Mutating a minibinder against a bacterial UBC core domain-containing protein

The binder covered a patch of beta strands and adjoining loops, where small hydrophobic side chains lay among charged ones. The target was a UBC core domain-containing protein from a candidate division KSB1 bacterium. All structures and outcomes here were model predictions, and none came from an experiment.

Target sequence: MMSRLVRLQQDFLAMQTLRNGIIRWEAADRRKPPERYVVEYDLTGLIGPSDFHRGHTVVIKLLAEYPDKPPIAKFISRPVLFHPHVFKNGSVCVGRYSAEEGLAAFCLRLAKYIQFRPELIDSKSPANREALAWFKKNRNLVPVDNTRLPDVGEAAPALAVKSIYRK

Starting binder: MKKYKSPYGESGLKPVYEKYPEEFKAAGLPEDADESGVPKSVEEAEALADFLKAVLKNGDLTEDEREFIREVLTDVRFWLADQ

In silico complex, binder last:
Amino acid sequence: MMSRLVRLQQDFLAMQTLRNGIIRWEAADRRKPPERYVVEYDLTGLIGPSDFHRGHTVVIKLLAEYPDKPPIAKFISRPVLFHPHVFKNGSVCVGRYSAEEGLAAFCLRLAKYIQFRPELIDSKSPANREALAWFKKNRNLVPVDNTRLPDVGEAAPALAVKSIYRK
Amino acid sequence: MKKYKSPYGESGLKPVYEKYPEEFKAAGLPEDADESGVPKSVEEAEALADFLKAVLKNGDLTEDEREFIREVLTDVRFWLADQ
Repeated sequence: MMSRLVRLQQDFLAMQTLRNGIIRWEAADRRKPPERYVVEYDLTGLIGPSDFHRGHTVVIKLLAEYPDKPPIAKFISRPVLFHPHVFKNGSVCVGRYSAEEGLAAFCLRLAKYIQFRPELIDSKSPANREALAWFKKNRNLVPVDNTRLPDVGEAAPALAVKSIYRK
Repeated sequence: MKKYKSPYGESGLKPVYEKYPEEFKAAGLPEDADESGVPKSVEEAEALADFLKAVLKNGDLTEDEREFIREVLTDVRFWLADQ
């Protein structure tokens, strides 16, 4: 099993491949593998049953038990995203999690939550019951954003190798 | 946390507020907004984050100014997450 330090370093490298005009992020502790990230999404999501908003911001914390336990994520943009897996205070209910889900993949999952992708909705123990009820009545209206998201592996190996060896 | 290397010195955010009055007004910052980057309330912190984001998007900034503003915004956002 990989050390937590090595996992944090791998997460940081994977996050480099995620940066684009749709997803932007900043991290704490530049000299250490970061354990805290701010992620901005230039995506449209619901902020109420009839209300849309473009632009959402999430703070992610990788606590001591990470990666055995999932990242802690909270939407800090206001109004808070209206979604079955996001509490009204912005905290994200992660649900099913595997340690093999890297941080970049987790950030893409959050992007898909913003888009309200229906395949990610689990009606068991919703964080926001009103949002789940809305989804059940309005399945034909989702996803609410169809922006093409980056693939975690699409540019990662080529860009990382270029940065390491060419610069 | 280490102190930021600020291109504005002890003036803090005051020169930024003065240079970008339209963004300041649009963000809803009060006239007595904190100039040190330590917000007084959640509401002021949210307004400050909106202001700094707008400045990063629309401002004419040197590399040092951009880095400083980005670091302040990031710290404000971490602070907000803890509230």

The 83-residue binder laid its fourth helix across target A28, V38, V59 and I76, with salt bridges to the surrounding E26, R30, E40 and K61. Its third helix reached target R78. Each mutant was compared with the parent sequence, meaning the best design up to that point.

Mutant 1. F78D was predicted to bind far worse. Binder F78, in helix 4, had rested on target A28, R36, Y37, V38 and V59, whereas the aspartate variant had no reliable docked position. Burying a carboxylate against this largely nonpolar patch probably cost too much.

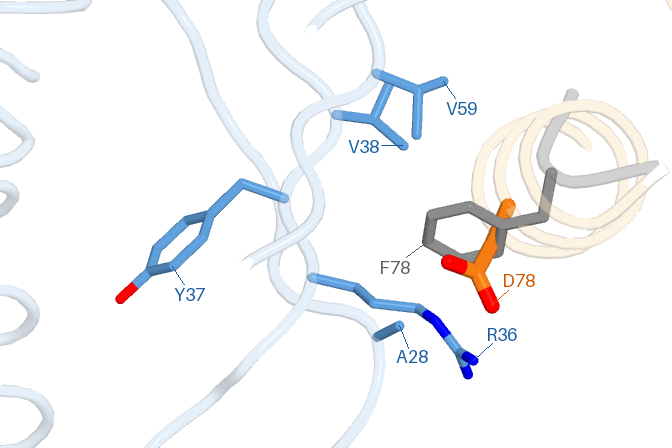
F78D beside target A28, R36, Y37, V38 and V59, with the old side chain gray, the new one orange and target residues blue. Only one of the repeated predictions is pictured each time, with dashes for its possible hydrogen bonds; the discussion ignores those that don't recur across predictions.

Mutant 2. E71F underperformed badly in silico. This helix 4 position exchanged a salt bridge with target R30 for packing against the same arginine, and binder R70 stopped packing on target E26. The bulky ring may have shifted the helix.

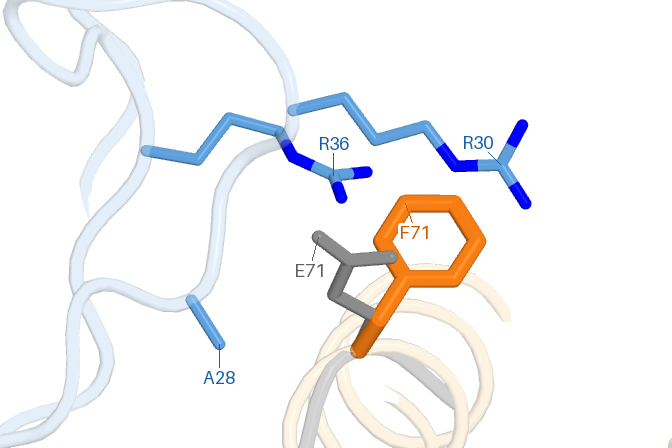
E71F near target A28, R30 and R36, with the old binder laid onto the new pose.

Mutant 3. T62S+R70K+F78L+A81S came out ahead in the prediction and became the parent sequence. Binder loop position 62 stayed clear of the target. In helix 4, K70 kept the salt bridge to target E26 without arginine's packing, and L78 covered a smaller patch, at target R36 and V38. S81 retained alanine's contact with target V59 and backbone hydrogen bond to K74, adding a hydrogen bond to K61. Binder T74 also settled against target A28. No single mutation could be given the credit.

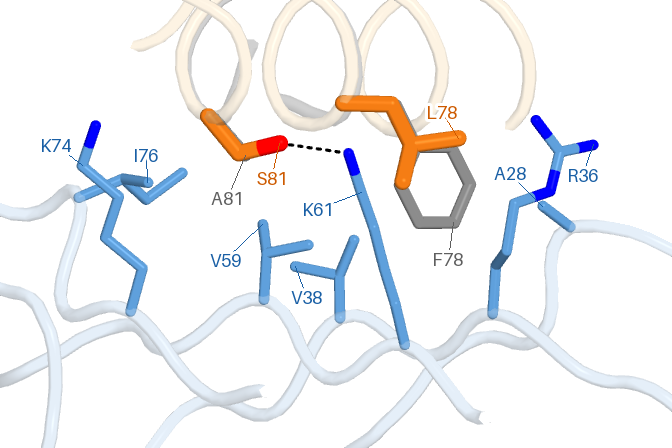
F78L and A81S with target A28, R36, V38, V59, K61, K74 and I76.

Mutant 4. E46R was a better predicted binder and was carried forward. The helix 3 glutamate had formed a salt bridge with target R78. Arginine instead packed against R78, despite their like charges, and hydrogen-bonded to the backbone of target I76. Arginines can stack, and these new contacts apparently outweighed the lost charge pairing.

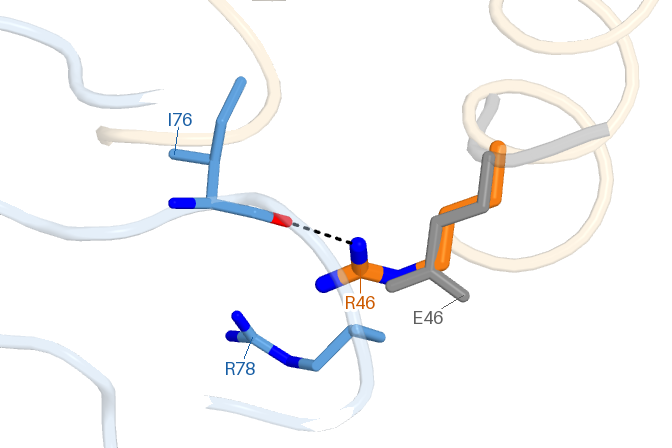
E46R beside target I76 and R78.

Mutant 5. E71S left predicted binding about the same and was not kept. Serine gave up the salt bridge to target R30 and made no lasting contact. The bridge thus seemed dispensable, which suggested that phenylalanine's bulk had been the trouble in mutant 2.

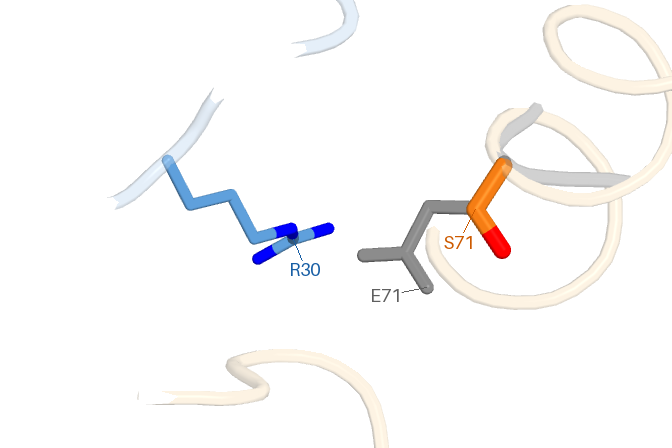
E71S beside target R30.

Mutant 6. S81A came out level in the prediction, so serine stayed. Restoring alanine removed the hydrogen bond to target K61 but preserved the contacts with target V59 and K74. The hydroxyl therefore appeared to contribute little to the gain in mutant 3.

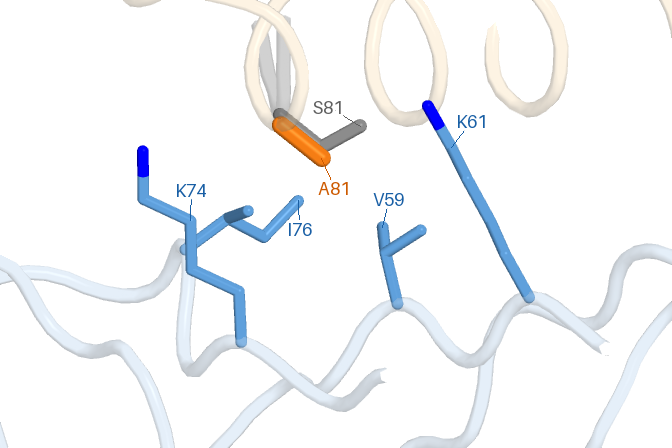
S81A among target V59, K61, K74 and I76.

Mutant 7. L78I outperformed the parent sequence in silico and replaced it. Leucine had by then been touching target A28, R36 and V38, while isoleucine touched only V38. Its branched shape may have fitted more comfortably, although the contacts alone did not explain the gain.

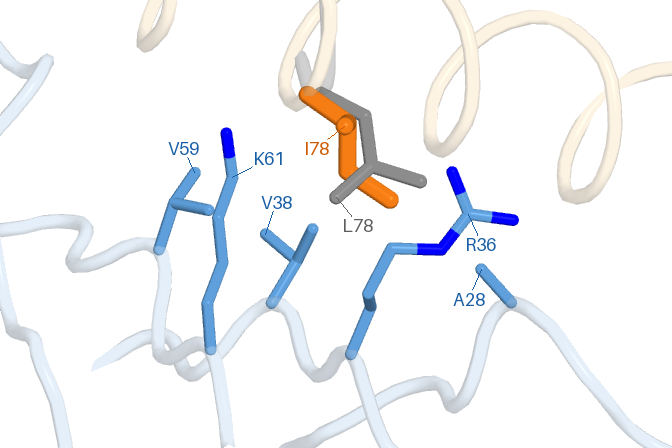
L78I with target A28, R36, V38, V59 and K61.

Mutant 8. K2D made no real difference to predicted binding and was set aside. Neither side chain, in the binder's N-terminal loop, held on to the target, which probably explained why reversing the charge mattered so little.

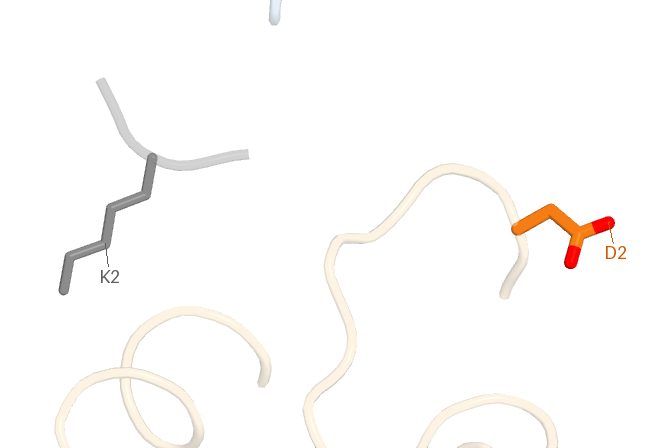
K2D with the old binder laid onto the new pose and no target residue near enough to draw.

Mutant 9. K70A was predicted to diminish binding sharply. Lysine had formed a salt bridge with target E26, and alanine, short and uncharged, made no stable contact. Both arginine and lysine had supplied this bridge, so a long, positive side chain seemed important here.

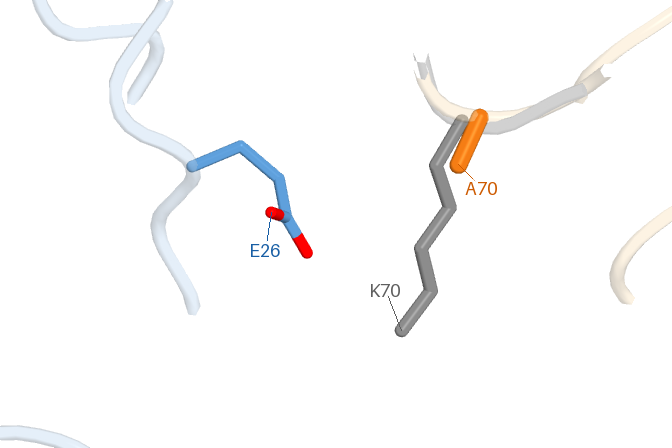
K70A beside target E26.

Mutant 10. K2Y+K3W+S81Q+D82N was a far poorer predicted binder, and the model could not place it with confidence. The two loop lysines had made no persistent target contacts. Binder S81, however, had touched target V59, K61 and K74, and D82 had formed a salt bridge with K61. Glutamine may have crowded that site while asparagine removed the charge, but the new aromatic residues could not be ruled out.

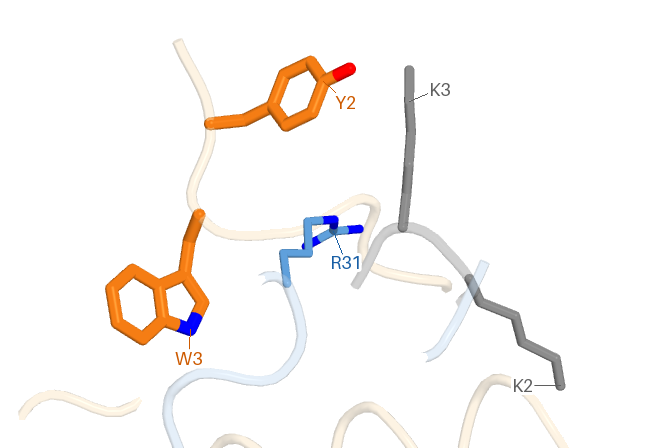
K3W and K2Y near target R31, with the variant laid onto the earlier design's pose.

Mutant 11. M1L performed much like the parent sequence in silico and was not adopted. Neither methionine nor leucine at the binder's first position engaged the target, consistent with a loop tip outside the interface.

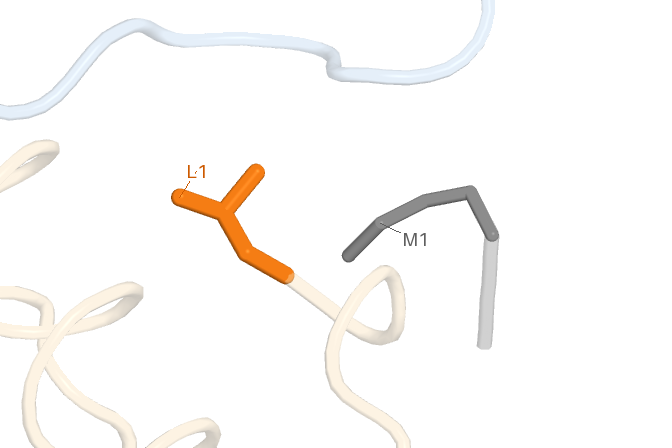
M1L with the old binder laid onto the new pose and no target residue within drawing range.

Mutant 12. S11A+E71S+T74F+W79Y was predicted to bind about as well as the parent sequence, which was retained. Binder positions 11, in a loop, and 71 and 79, in helix 4, had no lasting target contacts before or after. T74 had touched only target A28, whereas F74 spread across E26, A27, A28, R36, Y37 and V38. The wider footprint brought no net gain, though the other mutations could have masked one.

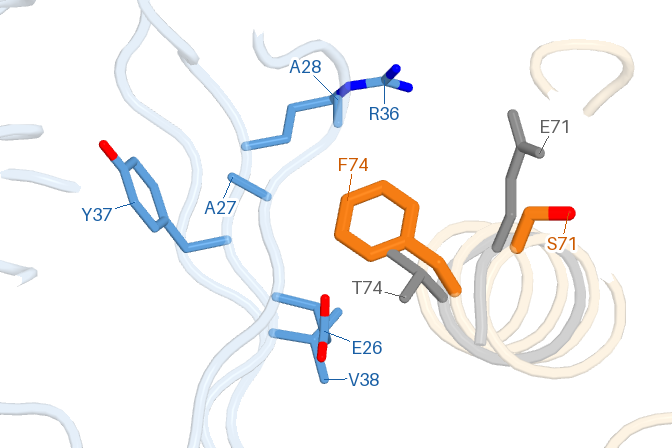
T74F and E71S with target E26, A27, A28, R36, Y37 and V38.

Mutant 13. T74V came out behind in the prediction. Valine kept this helix 4 position against target A28 and added contact with E26. It resembles threonine in shape but has a methyl in place of the hydroxyl, which may have suited the nearby carboxylate poorly. Since phenylalanine had been tolerated in mutant 12, however, hydrophobicity alone was an unconvincing explanation.

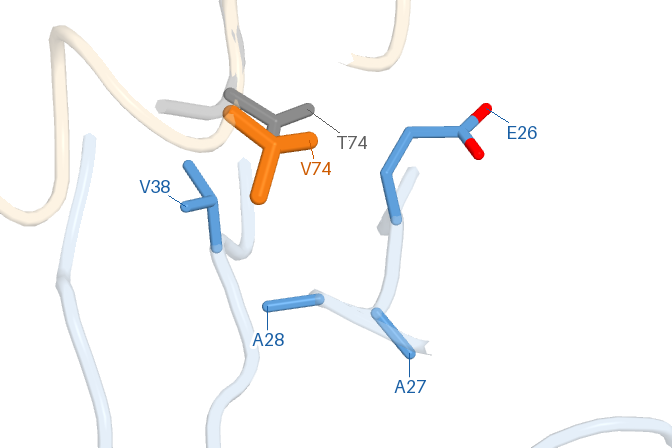
T74V with target E26, A27, A28 and V38.

Mutant 14. K3R+R46Y+R77M+D82S was an equally good predicted binder, or nearly so, and was not kept. Binder position 3 remained off the target. Y46 preserved the hydrogen bond to the target I76 backbone and the packing on R78, without a like charge. In helix 4, M77 kept arginine's packing on target V38 and I76 but lost T57 and E40, including the salt bridge. S82 replaced the salt bridge to target K61 with a hydrogen bond. Either those two bridges mattered little, or gains and losses cancelled.

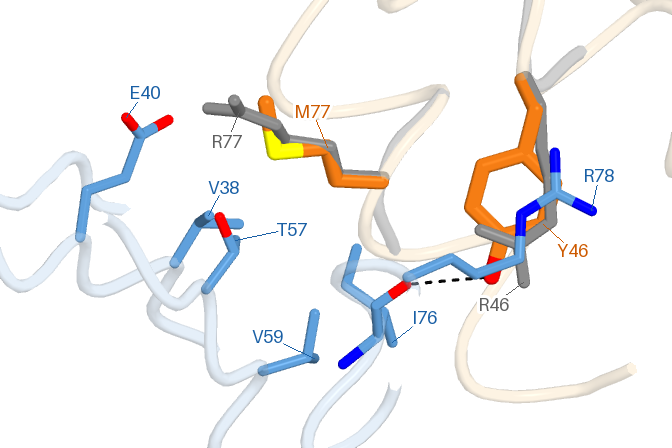
R77M and R46Y with target V38, E40, T57, V59, I76 and R78.

Mutant 15. K53H left the predicted binding essentially unchanged, and lysine stayed. In helix 3, lysine had only grazed target E40, while histidine hydrogen-bonded to it. Such a bond at the interface's edge probably gained little over bonding to water.

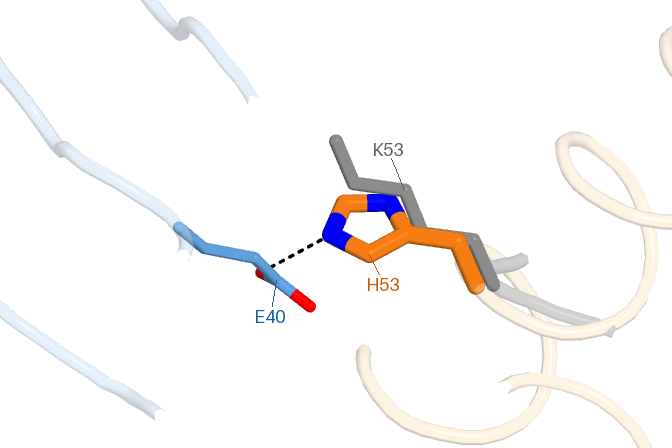
K53H beside target E40.

Mutant 16. Y4W finished even with the parent sequence in silico and was dropped. Tyrosine in the binder's N-terminal loop had leaned on target R31, and tryptophan lost that contact, suggesting that it had contributed little.

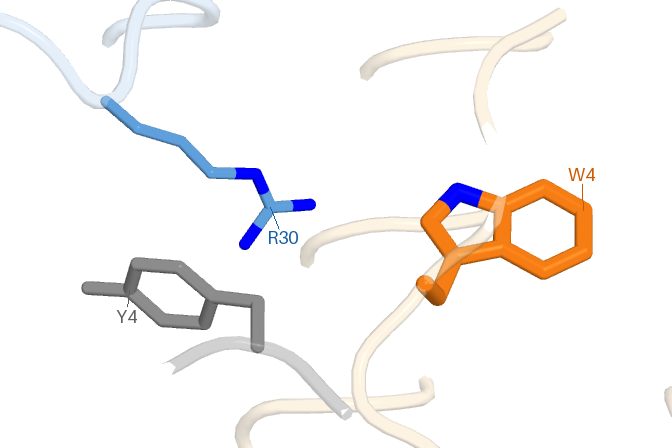
Y4W near target R30, with the old binder laid onto the new pose.

Mutant 17. K2I+K3P+E67I+R77N was predicted to bind worse. Binder position 2 stayed out of contact, and P3 merely brushed target R30. In helix 4, I67 lost glutamate's salt bridge to R30. N77 still packed on target V38 and I76 but lost T57 and the E40 salt bridge, while binder K53 gained a hydrogen bond to T57. Mutant 14 had tolerated similar losses at position 77, so asparagine's short, polar side chain or the missing R30 bridge may have mattered, though neither was tested alone.

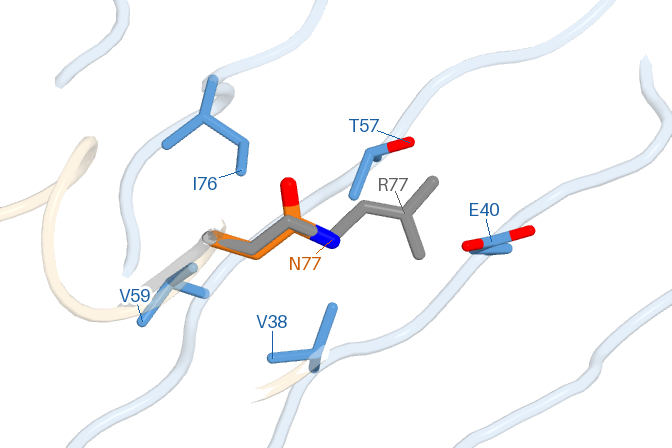
R77N with target V38, E40, T57, V59 and I76.

The best design was mutant 7, which carried E46R+T62S+R70K+F78I+A81S relative to the start. It was predicted to bind far better than the starting binder, with a confidently modelled interface.

Final binder: MKKYKSPYGESGLKPVYEKYPEEFKAAGLPEDADESGVPKSVEEARALADFLKAVLKNGDLSEDEREFIKEVLTDVRIWLSDQ

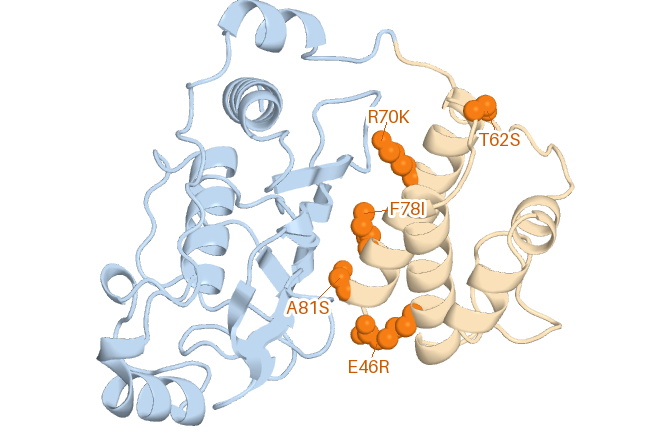
The whole final complex, with the target pale blue, the binder pale orange and side chains that differ from the start as orange spheres.

For this target, the predictions favored an interface carried by helix 4, with a hydrophobic residue at binder position 78, best of all isoleucine, against target V38, and a positive side chain at 70 facing target E26. In helix 3, they preferred arginine to glutamate at 46, beside target I76 and R78.

They also supported threonine at binder position 74 over target A28, a long side chain at 77 across target V38 and I76, and a small one at 81 against target V59. Binder E67 and D82, paired with target R30 and K61, were reasonable to keep, although their individual value was unresolved. The substitutions to avoid were aspartate at 78, alanine at 70, phenylalanine at 71 and valine at 74. Single changes near the binder's N-terminus did little, and a larger contact area did not by itself improve predicted binding.